Student: Which surface of the target, the divalent-cation tolerance protein CutA from Zetaproteobacteria, does this 71-residue minibinder cover? Here are the sequences.

Target: MVKICVIKTSVRSIEQADMLADGLVAAGIAACVQIFGPGMSVYRWQGRVEQEQEFYLTIKTSTELCKVVVDWLTESHPYDTPEIIWAEYQASDVYADWLAGAVKLDF

Starting binder: QSPFERELERWAERQLRRFLERMGLTEEEAASAPPRPGGISLPQFLELRDRGMRAMRRLHERAEERERRAQ

Co-folded model of the target and the binder:
Amino acid sequence: MVKICVIKTSVRSIEQADMLADGLVAAGIAACVQIFGPGMSVYRWQGRVEQEQEFYLTIKTSTELCKVVVDWLTESHPYDTPEIIWAEYQASDVYADWLAGAVKLDF
Amino acid sequence: QSPFERELERWAERQLRRFLERMGLTEEEAASAPPRPGGISLPQFLELRDRGMRAMRRLHERAEERERRAQ
């Protein structure tokens, strides 16, 4: 059973999403980043329900690189309090094999 | 200049190029242009790029330090 790490975050603009996605792949710490949007985020903040347009990133990497990606996002993210959440997913053998070859191992 | 620094510079140049292409402007035009609707200005973009570059350098330094310790 091969597991991968999937990390999710969001940003305000397509420009920010594009730069984070390219940076993660170029640094060799993500195999794939999917960008979705524009979308609507709805949340409670200081007693009010807020609505904001966002772009959402789904980042695929190895379980070994998960913390490395989280640390990179924490430093690079445009928000002061960014959403950075993750989970381990089961992956098909073919996809997991491709992903392992697409990321760097020596961080 | 090290191989890492060359790669980082290429990444940085690619980010600026893609940003300008999305705006449909030259760098000189973008320097004083308002952002696209829902977008960010060139100065805001450059700040984000600088943060990304610093994060990449820290990642690289961490990898180098780990290598030195293994010796």

Tutor: It covers a helix bearing Glu15, Asp18, Met19 and Asp22, and a neighboring stretch from Trp72 to Pro78, mainly using its own first and third helices. All structures and binding effects here are inferred by computation, not observed. Each variant is compared with the parent, the best design so far.

Student: What does L48P + A63S do? Binder Leu48 rests against target Gln16, Met19 and Pro78, while Ala63 grazes target Asp106.

Tutor: Predicted affinity falls sharply, and no reliable binding pose emerges. Proline probably disrupts the third helix, though the two substitutions aren't separated.

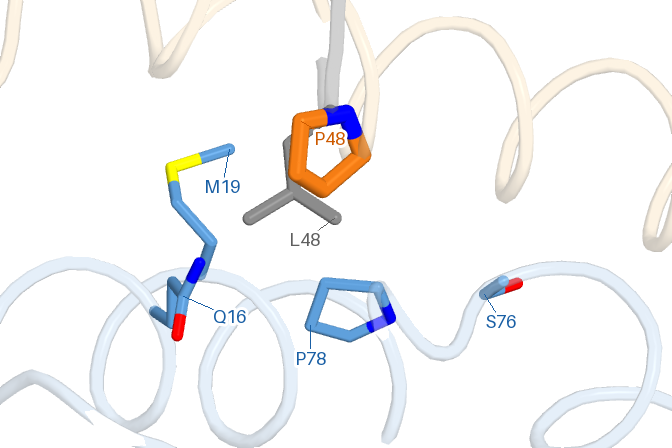
L48P beside target Gln16, Met19, Ser76 and Pro78, with the old side chain gray, the new one orange and target residues blue. Here and below, any dashes link polar atoms that lie close in one sampled model; the text counts only contacts that most of the models share.

Student: And R62Q? Binder Arg62 forms a salt bridge with target Asp71.

Tutor: It is predicted to be harmless, with no real gain, so the parent stays. Gln62 makes no steady contact, suggesting that the bridge contributes little.

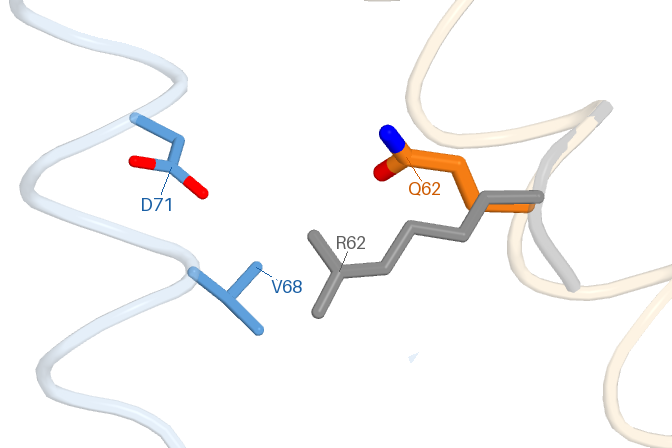
R62Q near target Val68 and Asp71.

Student: In Q15M, the binder's Gln15 lies against target Met19 and Asp22, hydrogen-bonding to the latter.

Tutor: Predicted binding is stronger, and this becomes the parent. Met15 touches both residues, and binder Trp11 now donates a hydrogen bond to Asp22. A flexible nonpolar chain may suit the target's methionine better than an amide does.

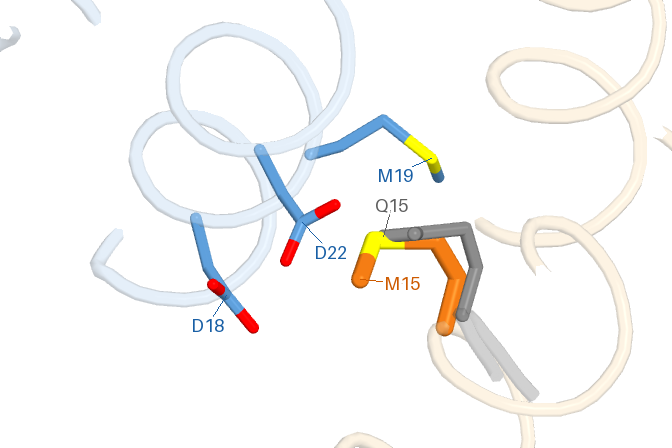
Q15M with target Asp18, Met19 and Asp22.

Student: What about W11R + L48W? Binder Trp11 covers target Met19, Asp22, Gly23 and Ala26, with that hydrogen bond, and Leu48 sits by target Gln16, Met19 and Pro78.

Tutor: The pair is computed to be highly unfavorable, leaving the binder's placement uncertain. Arginine may poorly replace a broad ring over the small target residues, or tryptophan may crowd position 48.

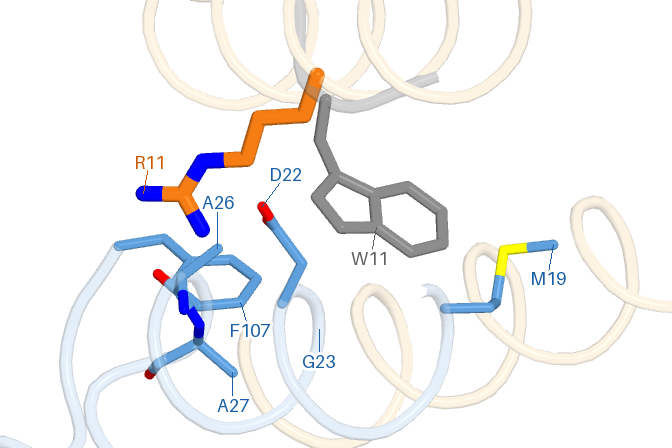
W11R, overlaid on the parent's pose, near target Met19, Asp22, Gly23 and Ala26.

Student: How does G39R + F45M fare? Gly39, in a binder loop, skims target Ser13 and Glu15, and Phe45 leans on target Met19.

Tutor: It scores far below the parent. Arg39 forms a salt bridge with target Glu15, but binder Arg36 loses its own, and Met45 has no steady contact. Trading one bridge for another may bring nothing to offset the lost ring or the loop's lost flexibility.

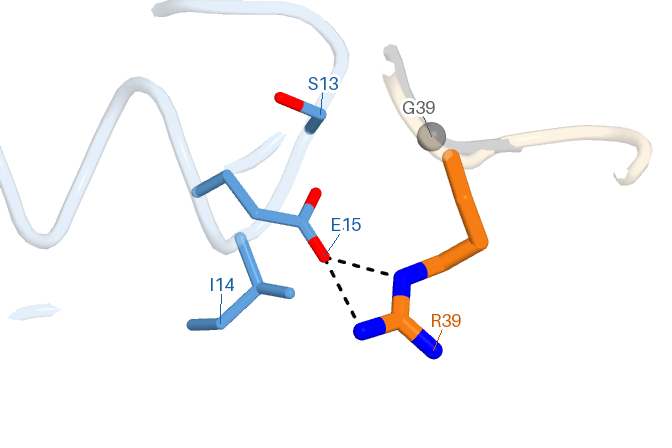
G39R beside target Ser13, Ile14 and Glu15.

Student: Then R51K? Binder Arg51 hydrogen-bonds to the backbone of target His77.

Tutor: Predicted affinity hardly moves, and the parent is retained. Lysine makes the same bond, so either long, positive donor seems to serve.

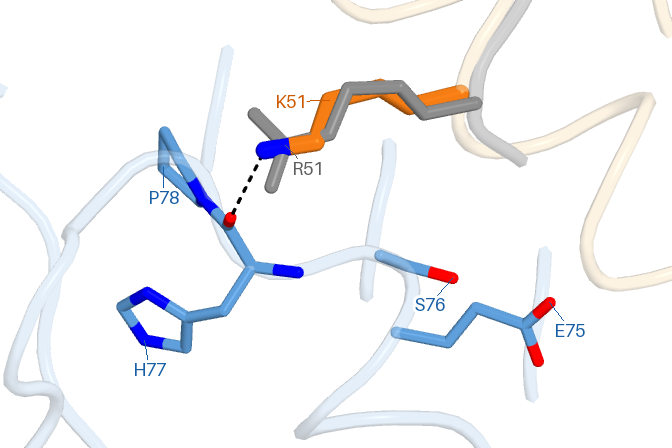
R51K with target Glu75, Ser76, His77 and Pro78.

Student: L48F + L59F replaces binder Leu48, against target Gln16, Met19 and Pro78, and Leu59, against target Ile29.

Tutor: Predicted binding is much weaker. Yet Phe48 adds target Leu20 to its contacts, and Phe59 trades Ile29 for target Val68, Trp72 and Phe107. The contacts don't explain the drop; touching more need not mean fitting better.

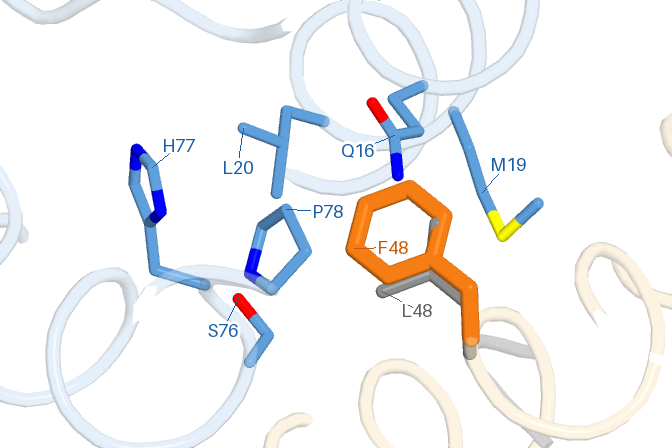
L48F among target Gln16, Met19, Leu20 and Pro78.

Student: What happens with F4K + L59K? Binder Phe4 has no steady target contact, and Leu59 touches target Ile29.

Tutor: This is predicted to be very harmful, with no dependable pose. A charge at 59 plausibly suits its nonpolar surroundings poorly, although losing Phe4 could also matter.

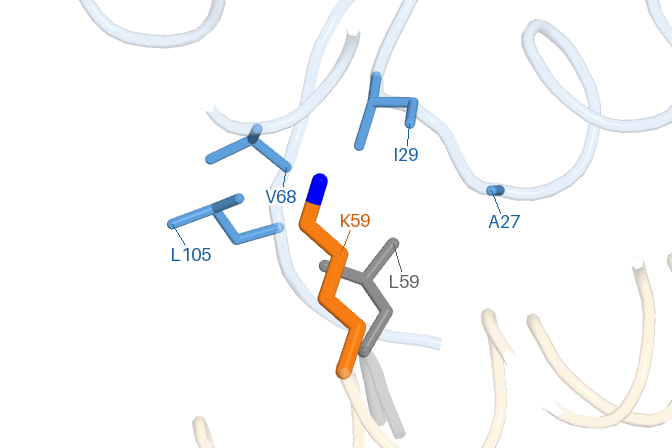
L59K, overlaid on the parent's pose, near target Ala27, Ile29, Val68 and Leu105.

Student: Consider R22N + R51Q. Binder Arg22 runs along target Ile14, Glu15 and Asp18, forming a salt bridge with Asp18, while Arg51 bonds to the target's His77 backbone.

Tutor: Predicted affinity falls a long way. Asn22 loses steady contact, Gln51 only brushes target Glu75 and Ser76, and binder Arg36 loses its bridge to target Glu15. The shorter, neutral amides probably lack the reach and charge this acidic surface favors.

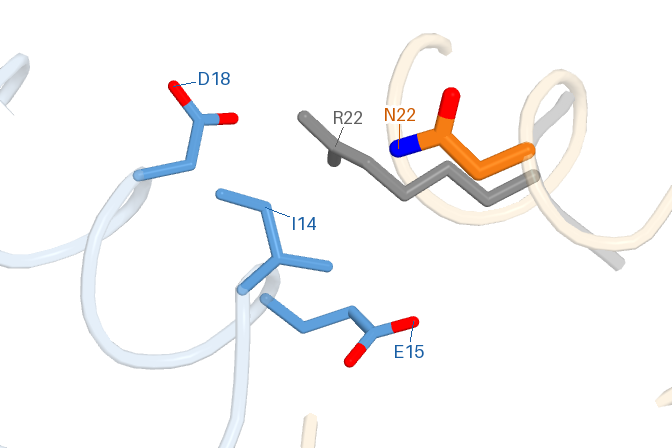
R22N near target Ile14, Glu15 and Asp18.

Student: And F4W + A55R? Binder Phe4 still lacks a steady partner, and Ala55 sits against target Trp72 and Glu75.

Tutor: The variant scores well below the parent. Trp4 finds no partner either. Arg55 keeps alanine's contacts without a salt bridge to Glu75, and binder Arg51 loses its backbone bond. A long chain at 55 may disturb its neighbor.

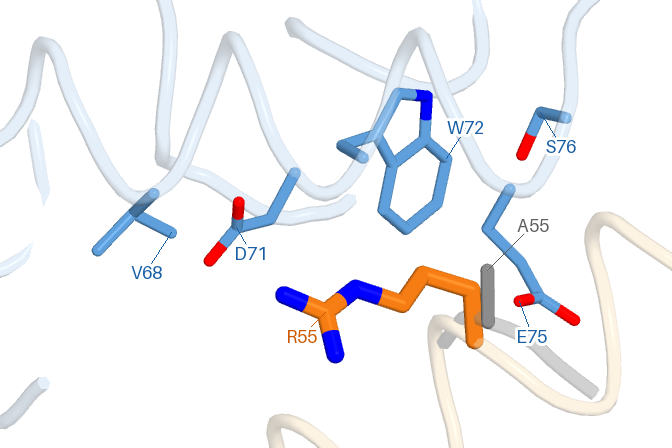
A55R beside target Asp71, Trp72, Glu75 and Ser76.

Student: M15Y + A55W changes binder Met15, on target Met19 and Asp22, and Ala55, on target Trp72 and Glu75.

Tutor: Together they are computed to be strongly unfavorable, and no convincing pose remains. Either ring could be too bulky for a place where the helices approach closely.

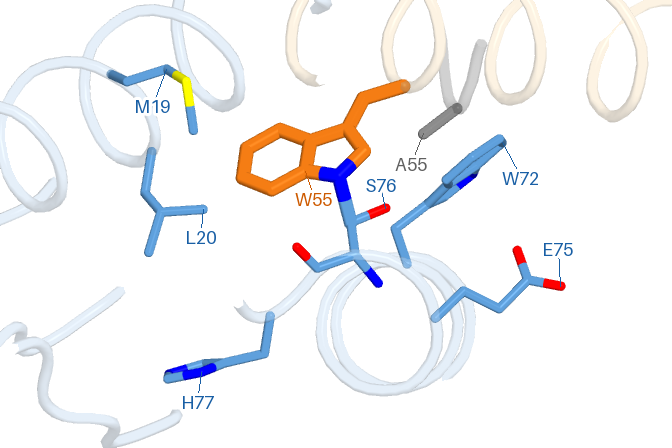
A55W near target Trp72, Glu75 and Ser76.

Student: What of G52V + E67R? Binder Gly52 only just reaches target Trp72 and Ser76, and Glu67 has no steady target contact.

Tutor: Predicted affinity rises, and both substitutions are carried forward. Val52 nestles against Trp72, which binder Met56 stops touching, and binder Met15 gains target Asp18. Valine may fill a gap left by glycine. Arg67 makes no steady contact, but its charge could help near an acidic target, so the credit can't be assigned.

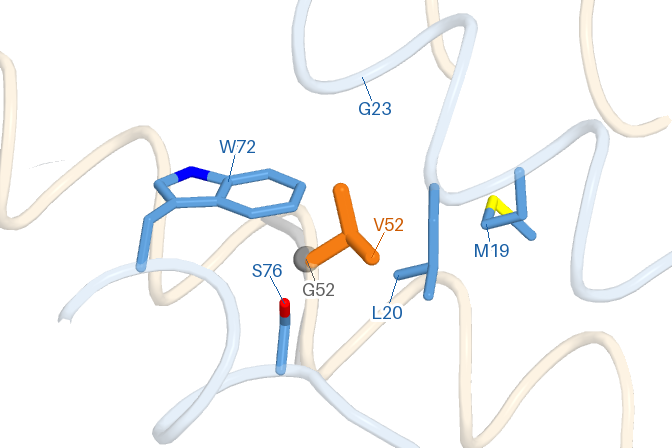
G52V among target Met19, Leu20, Gly23, Trp72 and Ser76.

Student: How about R51Y + L59M? Binder Arg51 bonds to the target's His77 backbone, and Leu59 now touches target Ile29 and Phe107.

Tutor: Predicted binding is far weaker. Met59 keeps both contacts, but Tyr51 makes no steady one. Binder Ile40, Leu48 and Arg58 also lose their packing against target Gln16, Pro78 and Glu75, respectively. Losing the backbone bond may loosen this edge of the interface.

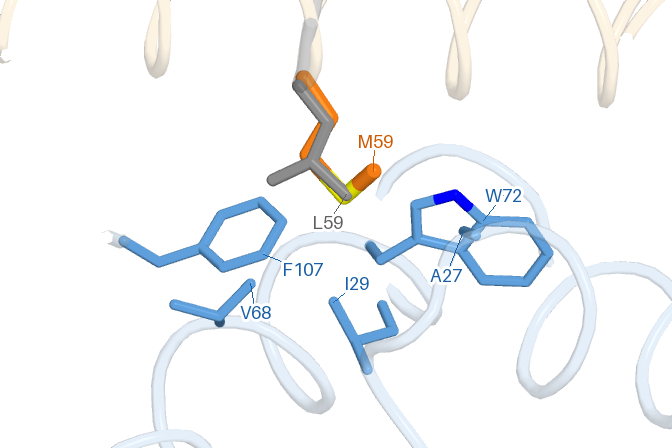
L59M with target Ile29, Val68, Trp72 and Phe107.

Student: In M15Q + R36E, binder Met15 spans target Asp18, Met19 and Asp22, and Arg36 forms a salt bridge with target Glu15.

Tutor: It is predicted to be severely harmful, and the pose becomes unreliable. The starting design has a defined pose with Gln15, so suspicion falls mainly on Glu36, which swaps attraction to Glu15 for likely repulsion.

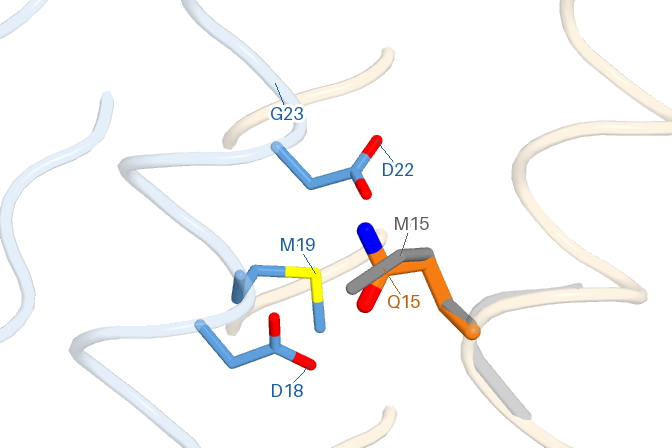
M15Q, overlaid on the parent's pose, near target Asp18, Met19, Asp22 and Gly23.

Student: What does L48H + R51K do? Binder Leu48 contacts target Gln16, Met19 and Pro78, and Arg51 has its bond to the target's His77 backbone.

Tutor: This scores above the parent and replaces it. His48 keeps leucine's contacts, adds target Leu20 and hydrogen-bonds to the backbone of target Ser76. Lys51 keeps the His77 bond and rests on Ser76, while binder Val52 gains target Met19. R51K alone is neutral in an earlier parent, which points to histidine as the likelier contributor. It is smaller than phenylalanine or tryptophan, and both packs and hydrogen-bonds here.

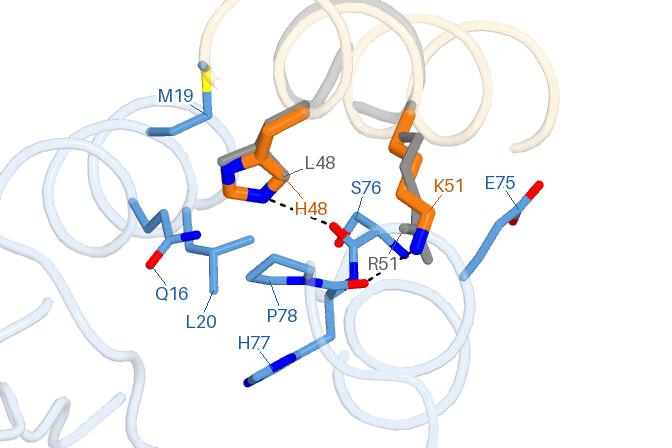
L48H + R51K with target Gln16, Met19, Leu20, Ser76, His77 and Pro78.

Student: And V52R + A55M? Binder Val52 touches target Met19 and Trp72, and Ala55 touches target Trp72 and Glu75.

Tutor: Predicted affinity falls steeply. Arg52 gives up Trp72 and bonds to the target's Ser76 backbone, while Met55 adds a Ser76 contact. Elsewhere contacts shift, with binder His48 losing target Gln16 and binder Met15 losing target Asp18. The longer chains may force the binder to sit differently.

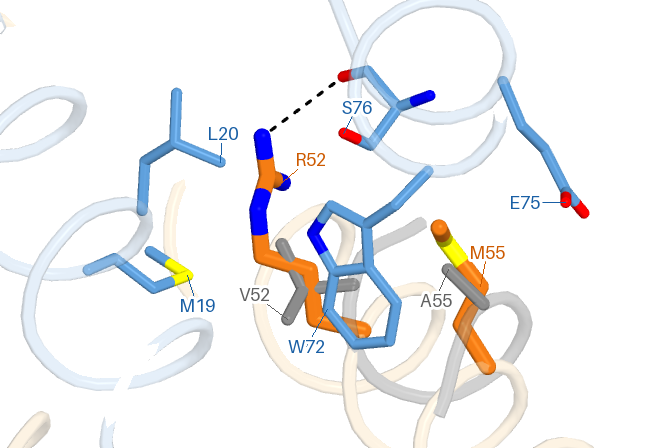
V52R + A55M near target Met19, Leu20, Trp72, Glu75 and Ser76.

Student: What about R62F? In this parent, binder Arg62 has no steady target contact.

Tutor: It is computed to be about neutral and isn't adopted. Phe62 merely grazes target Val68, consistent with a peripheral position.

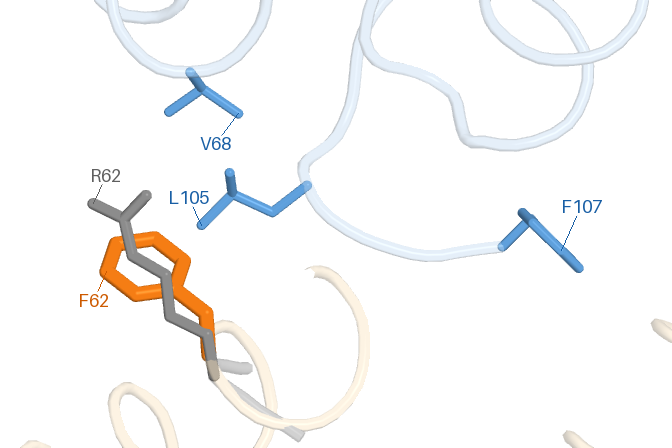
R62F near target Val68, Leu105 and Phe107.

Student: Which design is best overall?

Tutor: The one carrying Q15M + L48H + R51K + G52V + E67R. Its predicted binding is far stronger than that of the starting design, and its interface is modelled with confidence.

Final binder: QSPFERELERWAERMLRRFLERMGLTEEEAASAPPRPGGISLPQFLEHRDKVMRAMRRLHERAEERRRRAQ

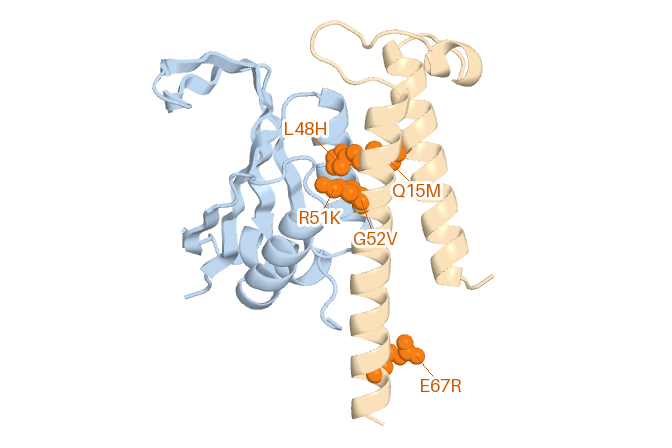
The final complex, with the target pale blue, the binder pale orange and side chains that differ from the start as orange spheres.

Student: So what does this target want from a binder?

Tutor: The predictions favor nonpolar packing around target Met19, supplied by binder Trp11, Met15, Phe45 and Val52, with Val52, Ala55, Met56 and Leu59 against target Trp72. Around that center they favor positive charge: binder Arg14, Arg18, Arg22, Arg36 and Arg58 pair with the target's Glu15, Asp18, Asp22 and Glu75. The target backbone at Ser76 and His77 suits hydrogen bonding from histidine at binder position 48 and lysine or arginine at 51. Binder position 62 seems tolerant.

The predictions argue against proline or the bulkiest rings at binder position 48, large side chains at 55, arginine at 11 or 52, lysine at 59, an acid at 36, and neutral replacements at 22 or 51. Those cautions all come from paired substitutions, so each is an inference.